Mutations in a nanobody against fungal pre-mRNA-processing factor 6

The nanobody covered a largely helical surface of fungal pre-mRNA-processing factor 6, where acidic and basic side chains lay close together along the helices and their connecting loops. All structures here were computational predictions, and all outcomes were calculated from their interfaces rather than measured.

Target sequence: MFGDAVRHLPQSVKIWLKAVSLETENKAKKKVLRRALEFIPNSVKLWRAAVNLEENPEDAKVLLSRAVELVPLSVDLWLALARLETYENAQKVLNKARVACLIS

Starting nanobody: QVQLVESGGGLVQAGGSLRLSCAASGFTSSLTSMHWYRQAPGKEREWVAAIRLGNGNIHYADSVKGRFTISRDNAKNTVYLQMNSLKPEDTAVYYCNVRDRSEEFPEDGYWGQGTQVTVSS

Modelled complex:
């Protein structure tokens, strides 16, 4: 049922998140979110959902690095990325966030 | 030509220890990270530990923190997993996963054959 709903409403973040919640396995949840992000790459909610499924912080960093390239004005995504870095690298990430916000 | 050689699995009683190793060879570029995953019968494969080779950052899954230690051989592309205080729920096939460039997801990296770890009660 929700597979049909996302085919007809591929720009609805709410419908995608509901589809994710109906999957029982994390691999399936990740697959639905990858597909959702192909349709809605600027959704902070979808990026946060995808990052929250990653237990491996190195995979979460890959996702967040891509997310801040696509949504550079989201403070939430930049802060999430900074939390995953060592103290030394966190200042570099926060400096990049300030620059990205200045061009807005 | 790319090879990942895993070893060190076996049967051990609860409370015991094992040391797994994964040796990576045949890569033409520098490795970026090495990871351990495990898969218990009937369950999804799950992440266990990771080391980023450039800066040495190490991460563990909550279920193994304080019991497992990941380390590397500075002279080789080899990673180890020291597993202490083993529990029956640690029983799984343990896989090495290696990345040598930006991969979107772990299934796009290189995987070893797996080594069986069995913890008896």
């Amino acid at each position: 049922m929700f597979g049909d709903a996302v085919r007809h409403l591929p720009q609805s973040v709410k419908i995608w998140l509901k589809a994710v919640s109906l999957e029982t396995e994390n691999k399936a949840k990740k697959k639905v979110l990858r597909r959702a992000l192909e349709f809605i790459p600027n959704s902070v909610k979808l990026w946060r959902a995808a990052v929250n499924l990653e237990e491996n912080p190195e995979d979460a960093k890959v996702l967040l690095s891509r997310a801040v390239e696509l949504v550079p004005l989201s403070v939430d995504l930049w802060l999430a990325l900074a939390r995953l870095e060592t103290y030394e690298n966190a200042q570099k990430v926060l400096n990049k966030a300030r620059v990205a916000c200045l061009i807005s | 030509q790319v090879q990942l050689v895993e070893s060190g699995g076996g049967l051990v009683q609860a409370g015991g220890s094992l040391r797994l190793s994964c040796a990576a060879s045949g890569f033409t570029s520098s490795l970026t990270s090495m990871h351990w995953y495990r898969q218990a019968p009937g369950k999804e494969r799950e992440w266990v530990a990771a080391i980023r080779l450039g800066n040495g950052n190490i991460h563990y899954a909550d279920s193994v923190k304080g019991r497992f230690t990941i380390s590397r051989d500075n002279a080789k592309n080899t990673v180890y997993l020291q597993m202490n205080s083993l529990k029956p729920e640690d029983t799984a096939v343990y896989y090495c996963n290696v990345r040598d460039r930006s991969e979107e997801f772990p299934e796009d990296g290189y995987w070893g054959q797996g080594t069986q770890v069995t913890v008896s009660s």

Numbering ran sequentially along each chain, without an antibody numbering scheme. At the start, the binder's framework and CDR1 met target N56, CDR2 lay over target P57 and E58, and CDR3 reached target R34, D59 and R66. Every mutation was in the binder. Each candidate was made from, and compared with, the best design so far, called the incumbent.

1. R52S shortened a CDR2 arginine that packed against target E58 and formed a salt bridge with it. The modelled interface deteriorated sharply, and no reliable pose emerged. Serine has neither the charge nor the reach of arginine, so the loss of that pairing was the likely cause.

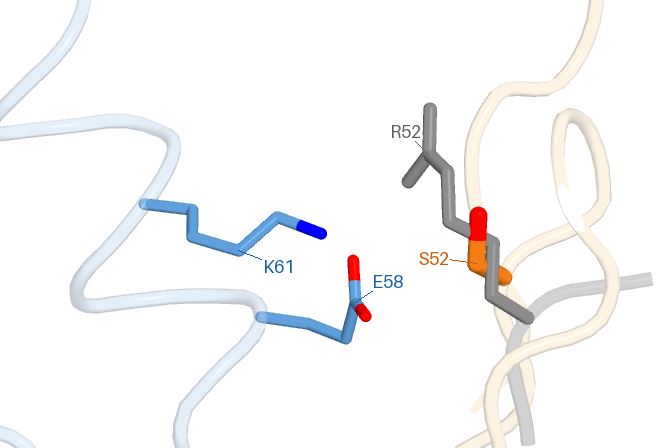
R52S near target E58 and K61, with the old side chain in gray, the new one in orange and target residues in blue. Dashes in these pictures mark polar contacts in a single prediction; only those that persist from model to model count as bonds in the text.

2. F105Q put a polar amide in place of a CDR3 ring that rested on target R34. The modelled interface was essentially unchanged in quality, and the starting design remained the incumbent. Q105 still packed against R34 and also hydrogen-bonded to it, while binder W47 lost touch with target P57. The polar contact may have offset the missing ring.

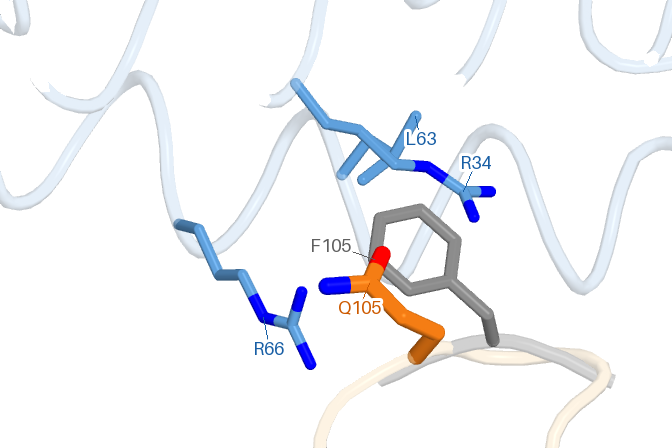
F105Q with target R34, L63 and R66.

3. N55E and H59N both altered CDR2, where N55 grazed target N89 and H59 lay against target P57 and E58. The pair was predicted to stabilize the complex and was carried forward. Binder E55 hydrogen-bonded to target N89, N59 retained only the P57 contact, and binder R52 gained a salt bridge to target E85. Glutamate's extra length plausibly helped, although neither mutation was tested alone.

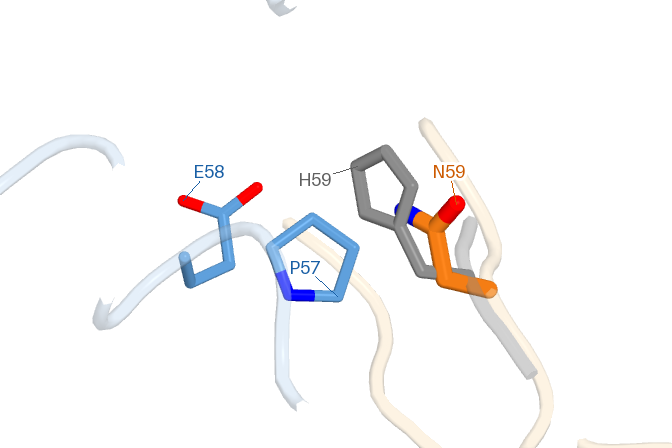
H59N beside target P57 and E58.

4. E55R reversed the charge of the residue hydrogen-bonded to target N89, and R99Q neutralized the CDR3 partner of target D59. A large destabilization was predicted, with no dependable placement of the binder. Either the broken salt bridge or the altered partner for N89 could have been responsible.

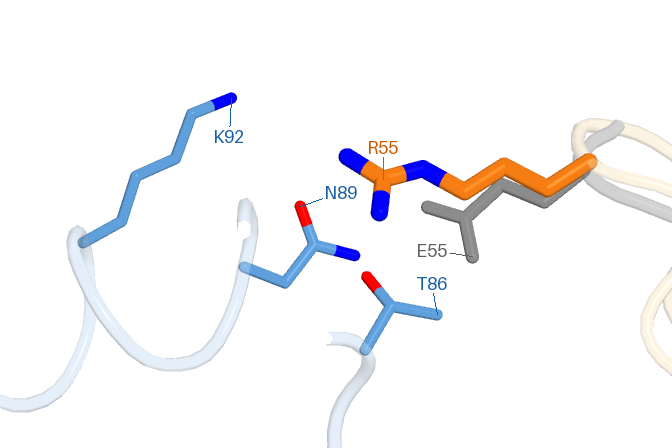
E55R near target T86, N89 and K92.

5. F105I and E107S replaced a ring that now packed on target R34 and L63 and a glutamate that formed a salt bridge with R34. The modelled interface deteriorated. I105 kept the R34 contact but not L63, and S107 only brushed R34. Reduced packing and the lost charge pair may both have contributed.

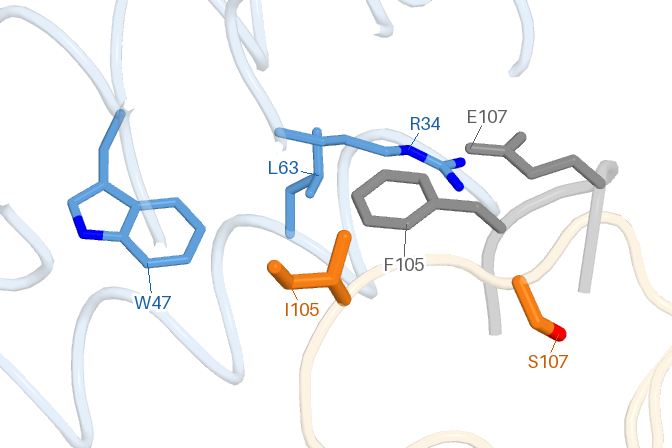
F105I and E107S with target R34, W47 and L63.

6. N57L and E103K changed residues at the edge of the site: binder N57 scarcely reached target T86, and E103 lightly touched target V62 and R66. The candidate was predicted to destabilize the complex severely and gave no convincing pose. Lysine near R66 might have been repelled, but such faint original contacts did little to explain so large an effect.

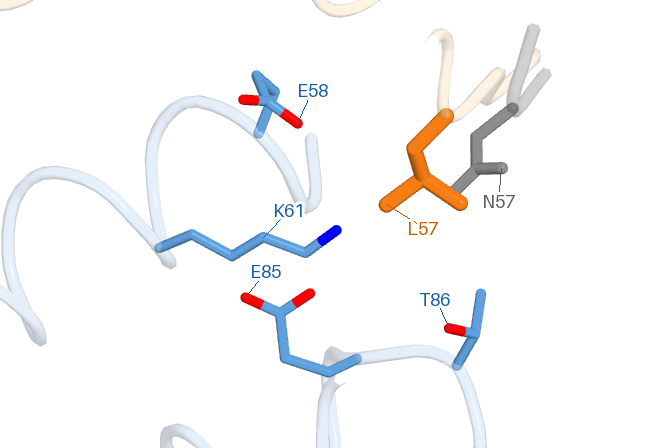
N57L near target E58, K61, E85 and T86.

7. E103A and E107S removed acidic groups from CDR3, the first loosely adjacent to target V62 and R66 and the second paired with target R34. The modelled interface deteriorated greatly, and the binder could not be placed with confidence. E107S had done less harm alongside F105I, which hinted that E103 mattered more than its contacts suggested, perhaps by supplying negative charge near the target's arginines.

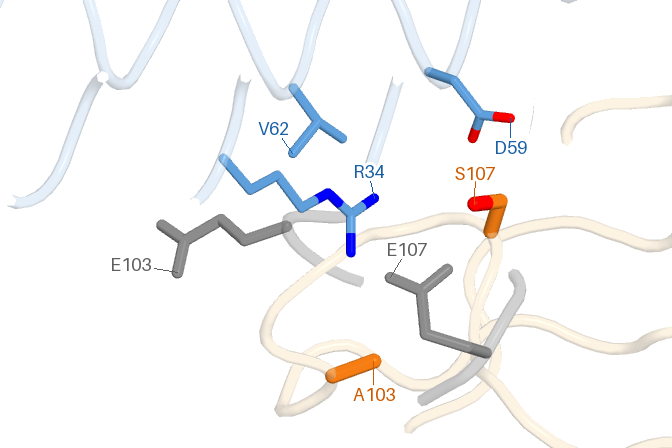
E107S and E103A with target R34, D59 and V62.

8. E103D shortened the acid bordering target V62 and R66, while F105P replaced the ring lying on target R34 and L63. Together they were predicted to be strongly destabilizing, and no trustworthy pose resulted. Proline could have distorted the loop as well as removing packing surface. Alternatively, position 103 may have needed glutamate's length in addition to its charge.

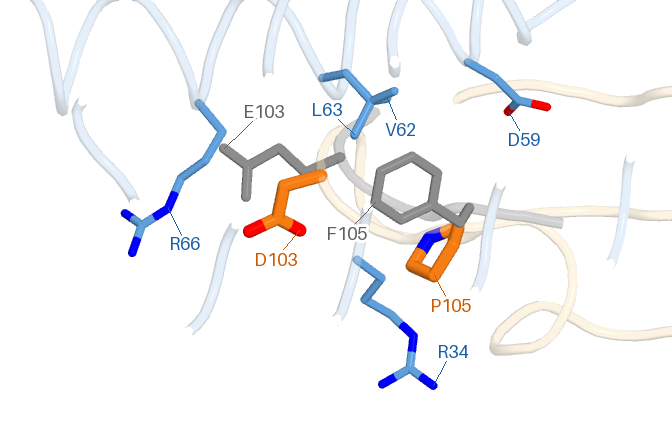
F105P and E103D with target R34, D59, V62, L63 and R66.

9. F105W enlarged the aromatic side chain that packed against target R34 and L63. The modelled interface improved, and this candidate became the incumbent. W105 preserved both contacts and extended to target R66. The broad indole ring probably covered more of the leucine and the neighboring arginines, whose flat, charged ends interact well with aromatic faces.

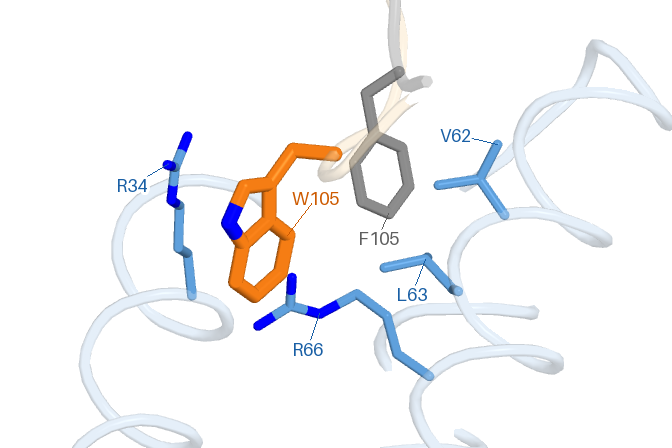
F105W among target R34, V62, L63 and R66.

10. I58T in CDR2 and D108E in CDR3 changed residues with no persistent target contact. The complex was predicted to be stabilized, and both mutations were retained. T58 remained out of contact, whereas E108 formed a salt bridge with target R34. An extra methylene seemed to bring the carboxylate within range, although an indirect contribution from T58 could not be excluded.

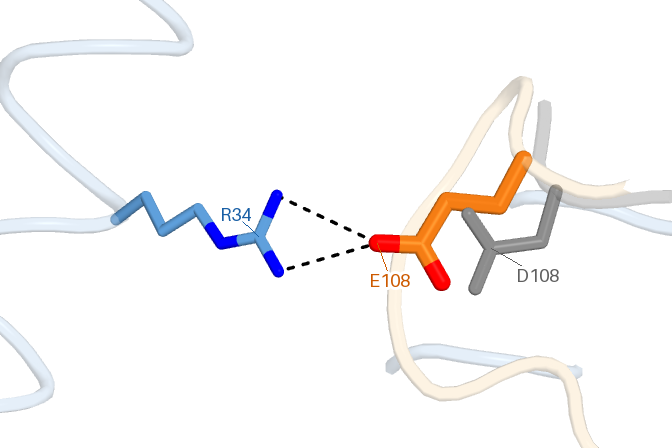
D108E and target R34.

11. R52G removed a side chain that by now packed on target E58, formed salt bridges with E58 and E85, and hydrogen-bonded to the L84 backbone, despite the like charge of target K61 nearby. The modelled interface deteriorated. G52 made no lasting contact, and binder E55 lost both its hydrogen bond to target N89 and its proximity to E85. As with R52S, the result suggested that arginine anchored CDR2 to this acidic patch.

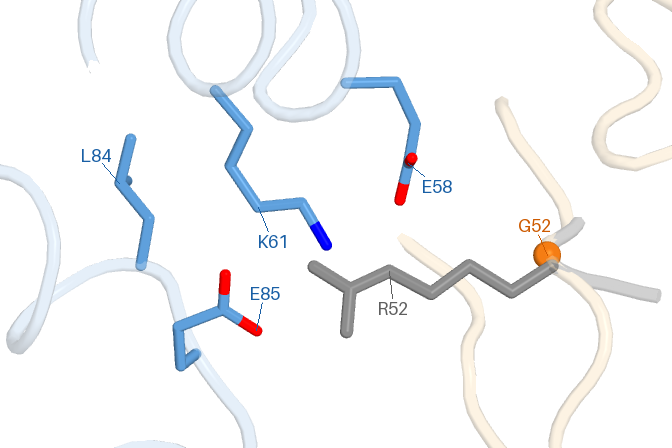
R52G with target E58, K61, L84 and E85.

12. P106R introduced a long, basic side chain where a CDR3 proline nestled against target E54, D59 and L63. This was predicted to destabilize the complex greatly, leaving no credible pose. Although acidic partners were nearby, the site probably suited a compact residue, and proline's rigid backbone may have held the loop in shape.

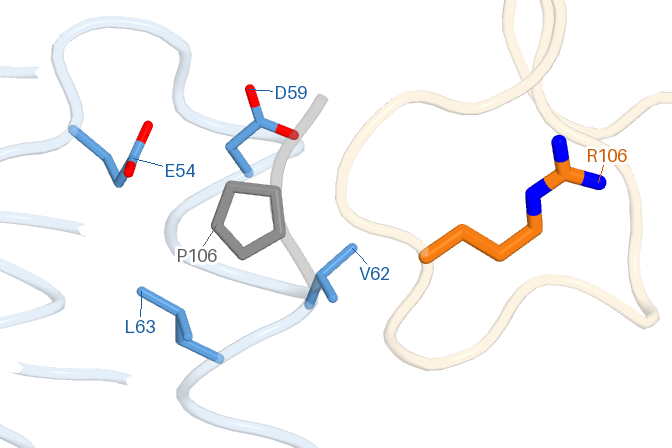
P106R with target E54, D59, V62 and L63.

13. E108L exchanged the glutamate paired with target R34 for a hydrophobic residue. The modelled interface deteriorated drastically, and the binder's position became uncertain. Leucine cannot form a salt bridge, so this single mutation supported a role for the acid at 108. Because aspartate had earlier been tolerated without that bridge, the loss of negative charge itself may also have counted.

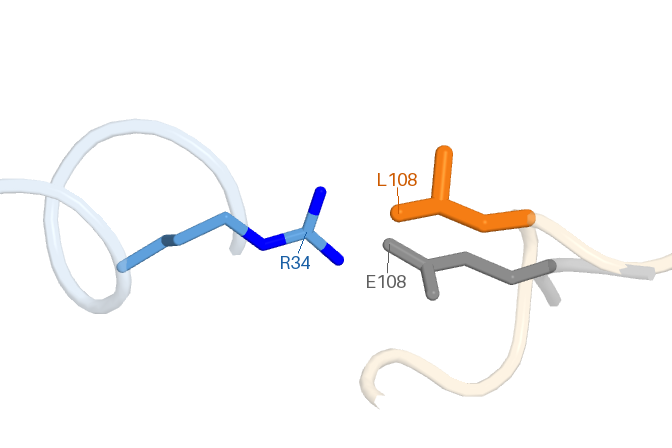
E108L and target R34.

14. P106V replaced the proline lying against target E54, D59 and L63, and E108D shortened the acid that bridged to target R34. The prediction was a major destabilization, with no well-defined pose. Valine is close to proline in size but lacks its backbone ring, and aspartate had previously fallen short of R34. Their separate effects were unresolved.

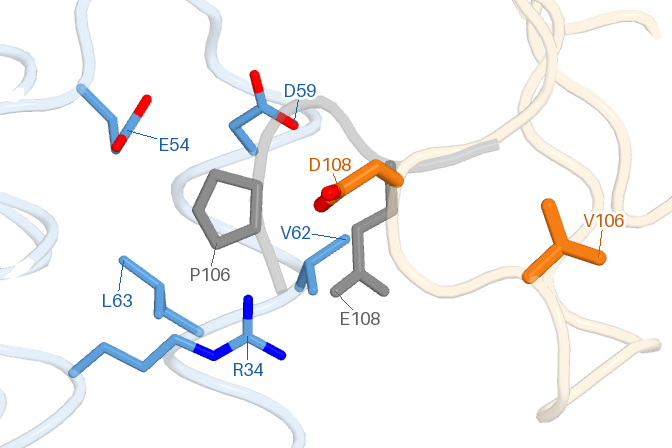
P106V and E108D with target R34, E54, D59, V62 and L63.

15. W105F and E107D made two CDR3 residues smaller. In the incumbent, W105 now packed on target R34, L37, W47 and L63. E107 formed a salt bridge with target K30 and a backbone hydrogen bond to target D59, while lying near the like charges of E54 and D59. The modelled interface deteriorated. F105 touched target R34, D59, V62, L63 and R66 but not L37 or W47, and D107 paired with R34. Binder E108 lost its bridge to R34, and E104 its backbone hydrogen bond to R66. The loop had apparently settled into a less favorable arrangement.

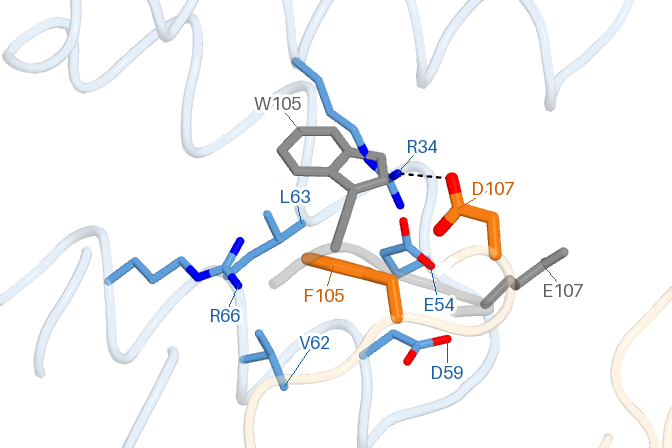
W105F and E107D with target R34, E54, D59, V62, L63 and R66.

16. E55N reverted the binder residue that hydrogen-bonded to target N89 near the like-charged E85, and W105Y replaced the indole packed on target R34, L37, W47 and L63. The combination was predicted to destabilize the complex heavily, and no reliable pose was found. Asparagine had earlier reached N89 poorly, and tyrosine's hydroxyl might have fitted badly among nonpolar neighbors, but neither was isolated as the cause.

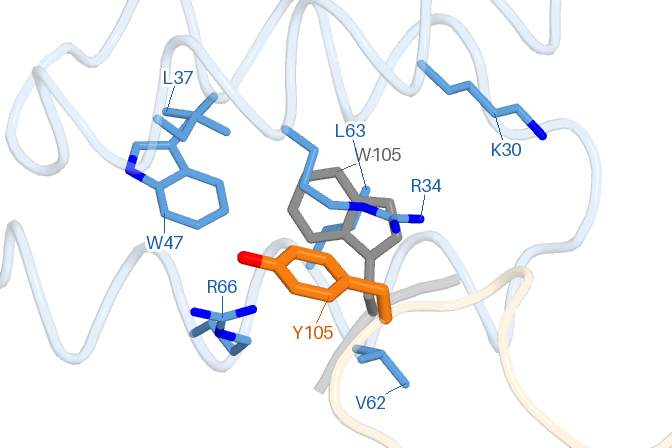
W105Y with target K30, R34, L37, W47, V62, L63 and R66.

17. A50P placed proline at the start of CDR2, where alanine made only glancing contact with target N56 and E58. The modelled interface deteriorated severely, with no dependable pose. The contacts did not account for this; proline may have disrupted the strand that supports binder R52.

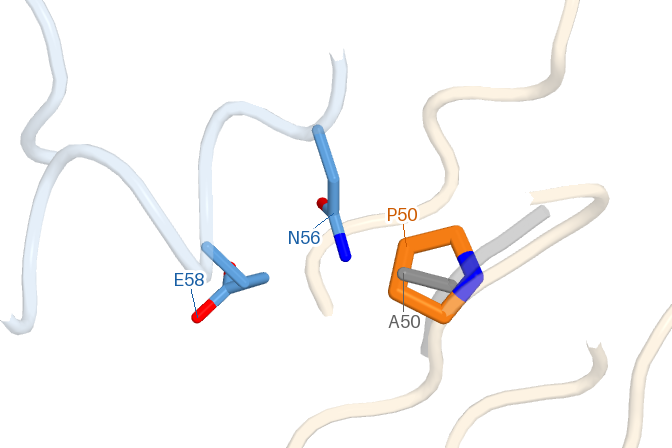
A50P near target N56 and E58.

18. P106L substituted a larger hydrophobic residue for the proline against target E54, D59 and L63. It was predicted to destabilize the complex substantially. L106 packed on target R34 instead, and hydrogen bonds were lost from binder R52 to the target L84 backbone and from the backbones of binder E104 and E107 to target R66 and D59, respectively. Such widespread changes suggested that proline helped position the binder, consistent with the arginine and valine candidates.

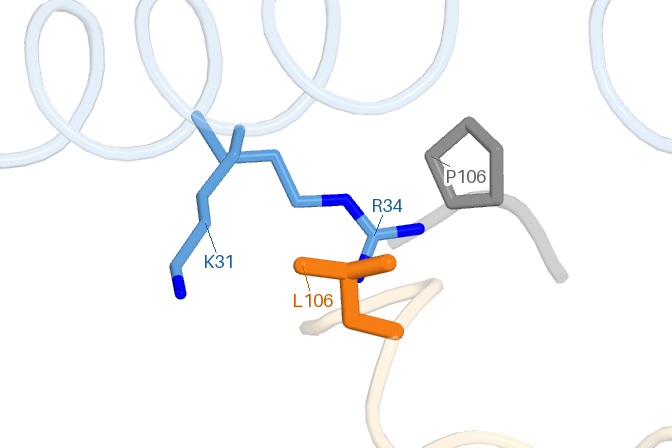
P106L with target K31 and R34.

19. N59V changed the CDR2 residue resting on target P57, and E108D again shortened the partner of target R34. The modelled interface deteriorated. V59 still packed on P57, but D108 had no steady contact. Binder E103 gained packing on target V62, and binder E55 moved away from target E85. The missing R34 bridge was the simplest explanation, though valine could have contributed.

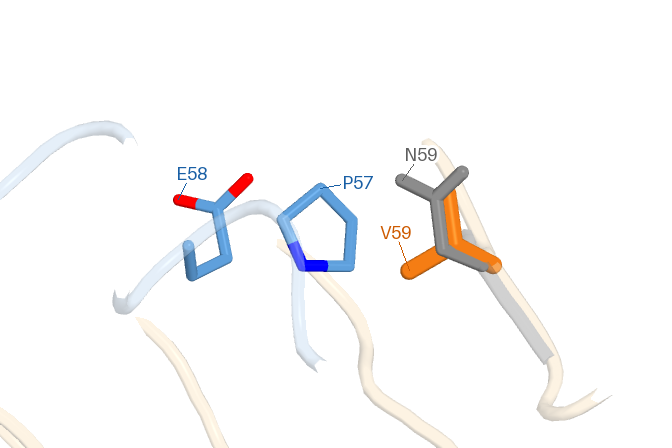
N59V beside target P57 and E58.

The best design overall was candidate 10, carrying N55E, I58T, H59N, F105W and D108E. Its modelled interface was greatly improved over the start, although it was predicted with only moderate confidence.

Final nanobody: QVQLVESGGGLVQAGGSLRLSCAASGFTSSLTSMHWYRQAPGKEREWVAAIRLGEGNTNYADSVKGRFTISRDNAKNTVYLQMNSLKPEDTAVYYCNVRDRSEEWPEEGYWGQGTQVTVSS

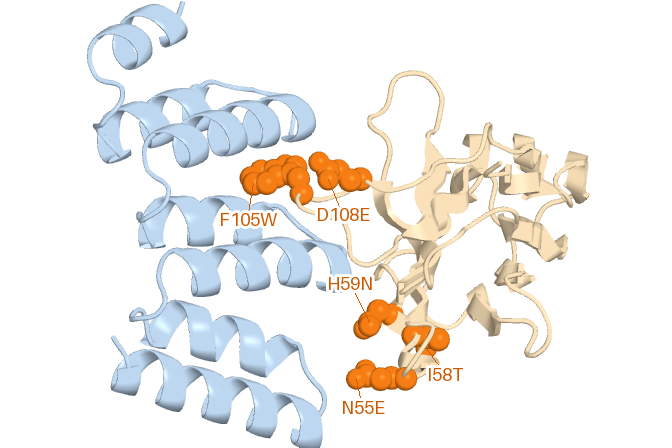
The final complex, with the target in pale blue, the binder in pale orange and side chains that differ from the start as orange spheres.

The predictions favored a binder that matched both the acidic and the basic parts of this surface. On the acidic side, they favored arginine at binder position 52, reaching target E58 and E85. In CDR3, they favored tryptophan at 105 against target R34, L37, W47 and L63, a compact and rigid proline at 106, and a full-length glutamate at 108 for target R34. Single mutations supported each of these choices.

Evidence from paired mutations, and therefore less certain, favored keeping binder E55 for target N89, R99 for target D59, E107 for target K30, and E103 at the rim. Binder H35, Y37 and W47 around target N56, and binder E44 near target N26, also formed part of the interface but were never varied. The predictions argued against truncating R52, replacing P106, putting proline at 50, and shortening or neutralizing the CDR3 glutamates at 103, 107 and 108.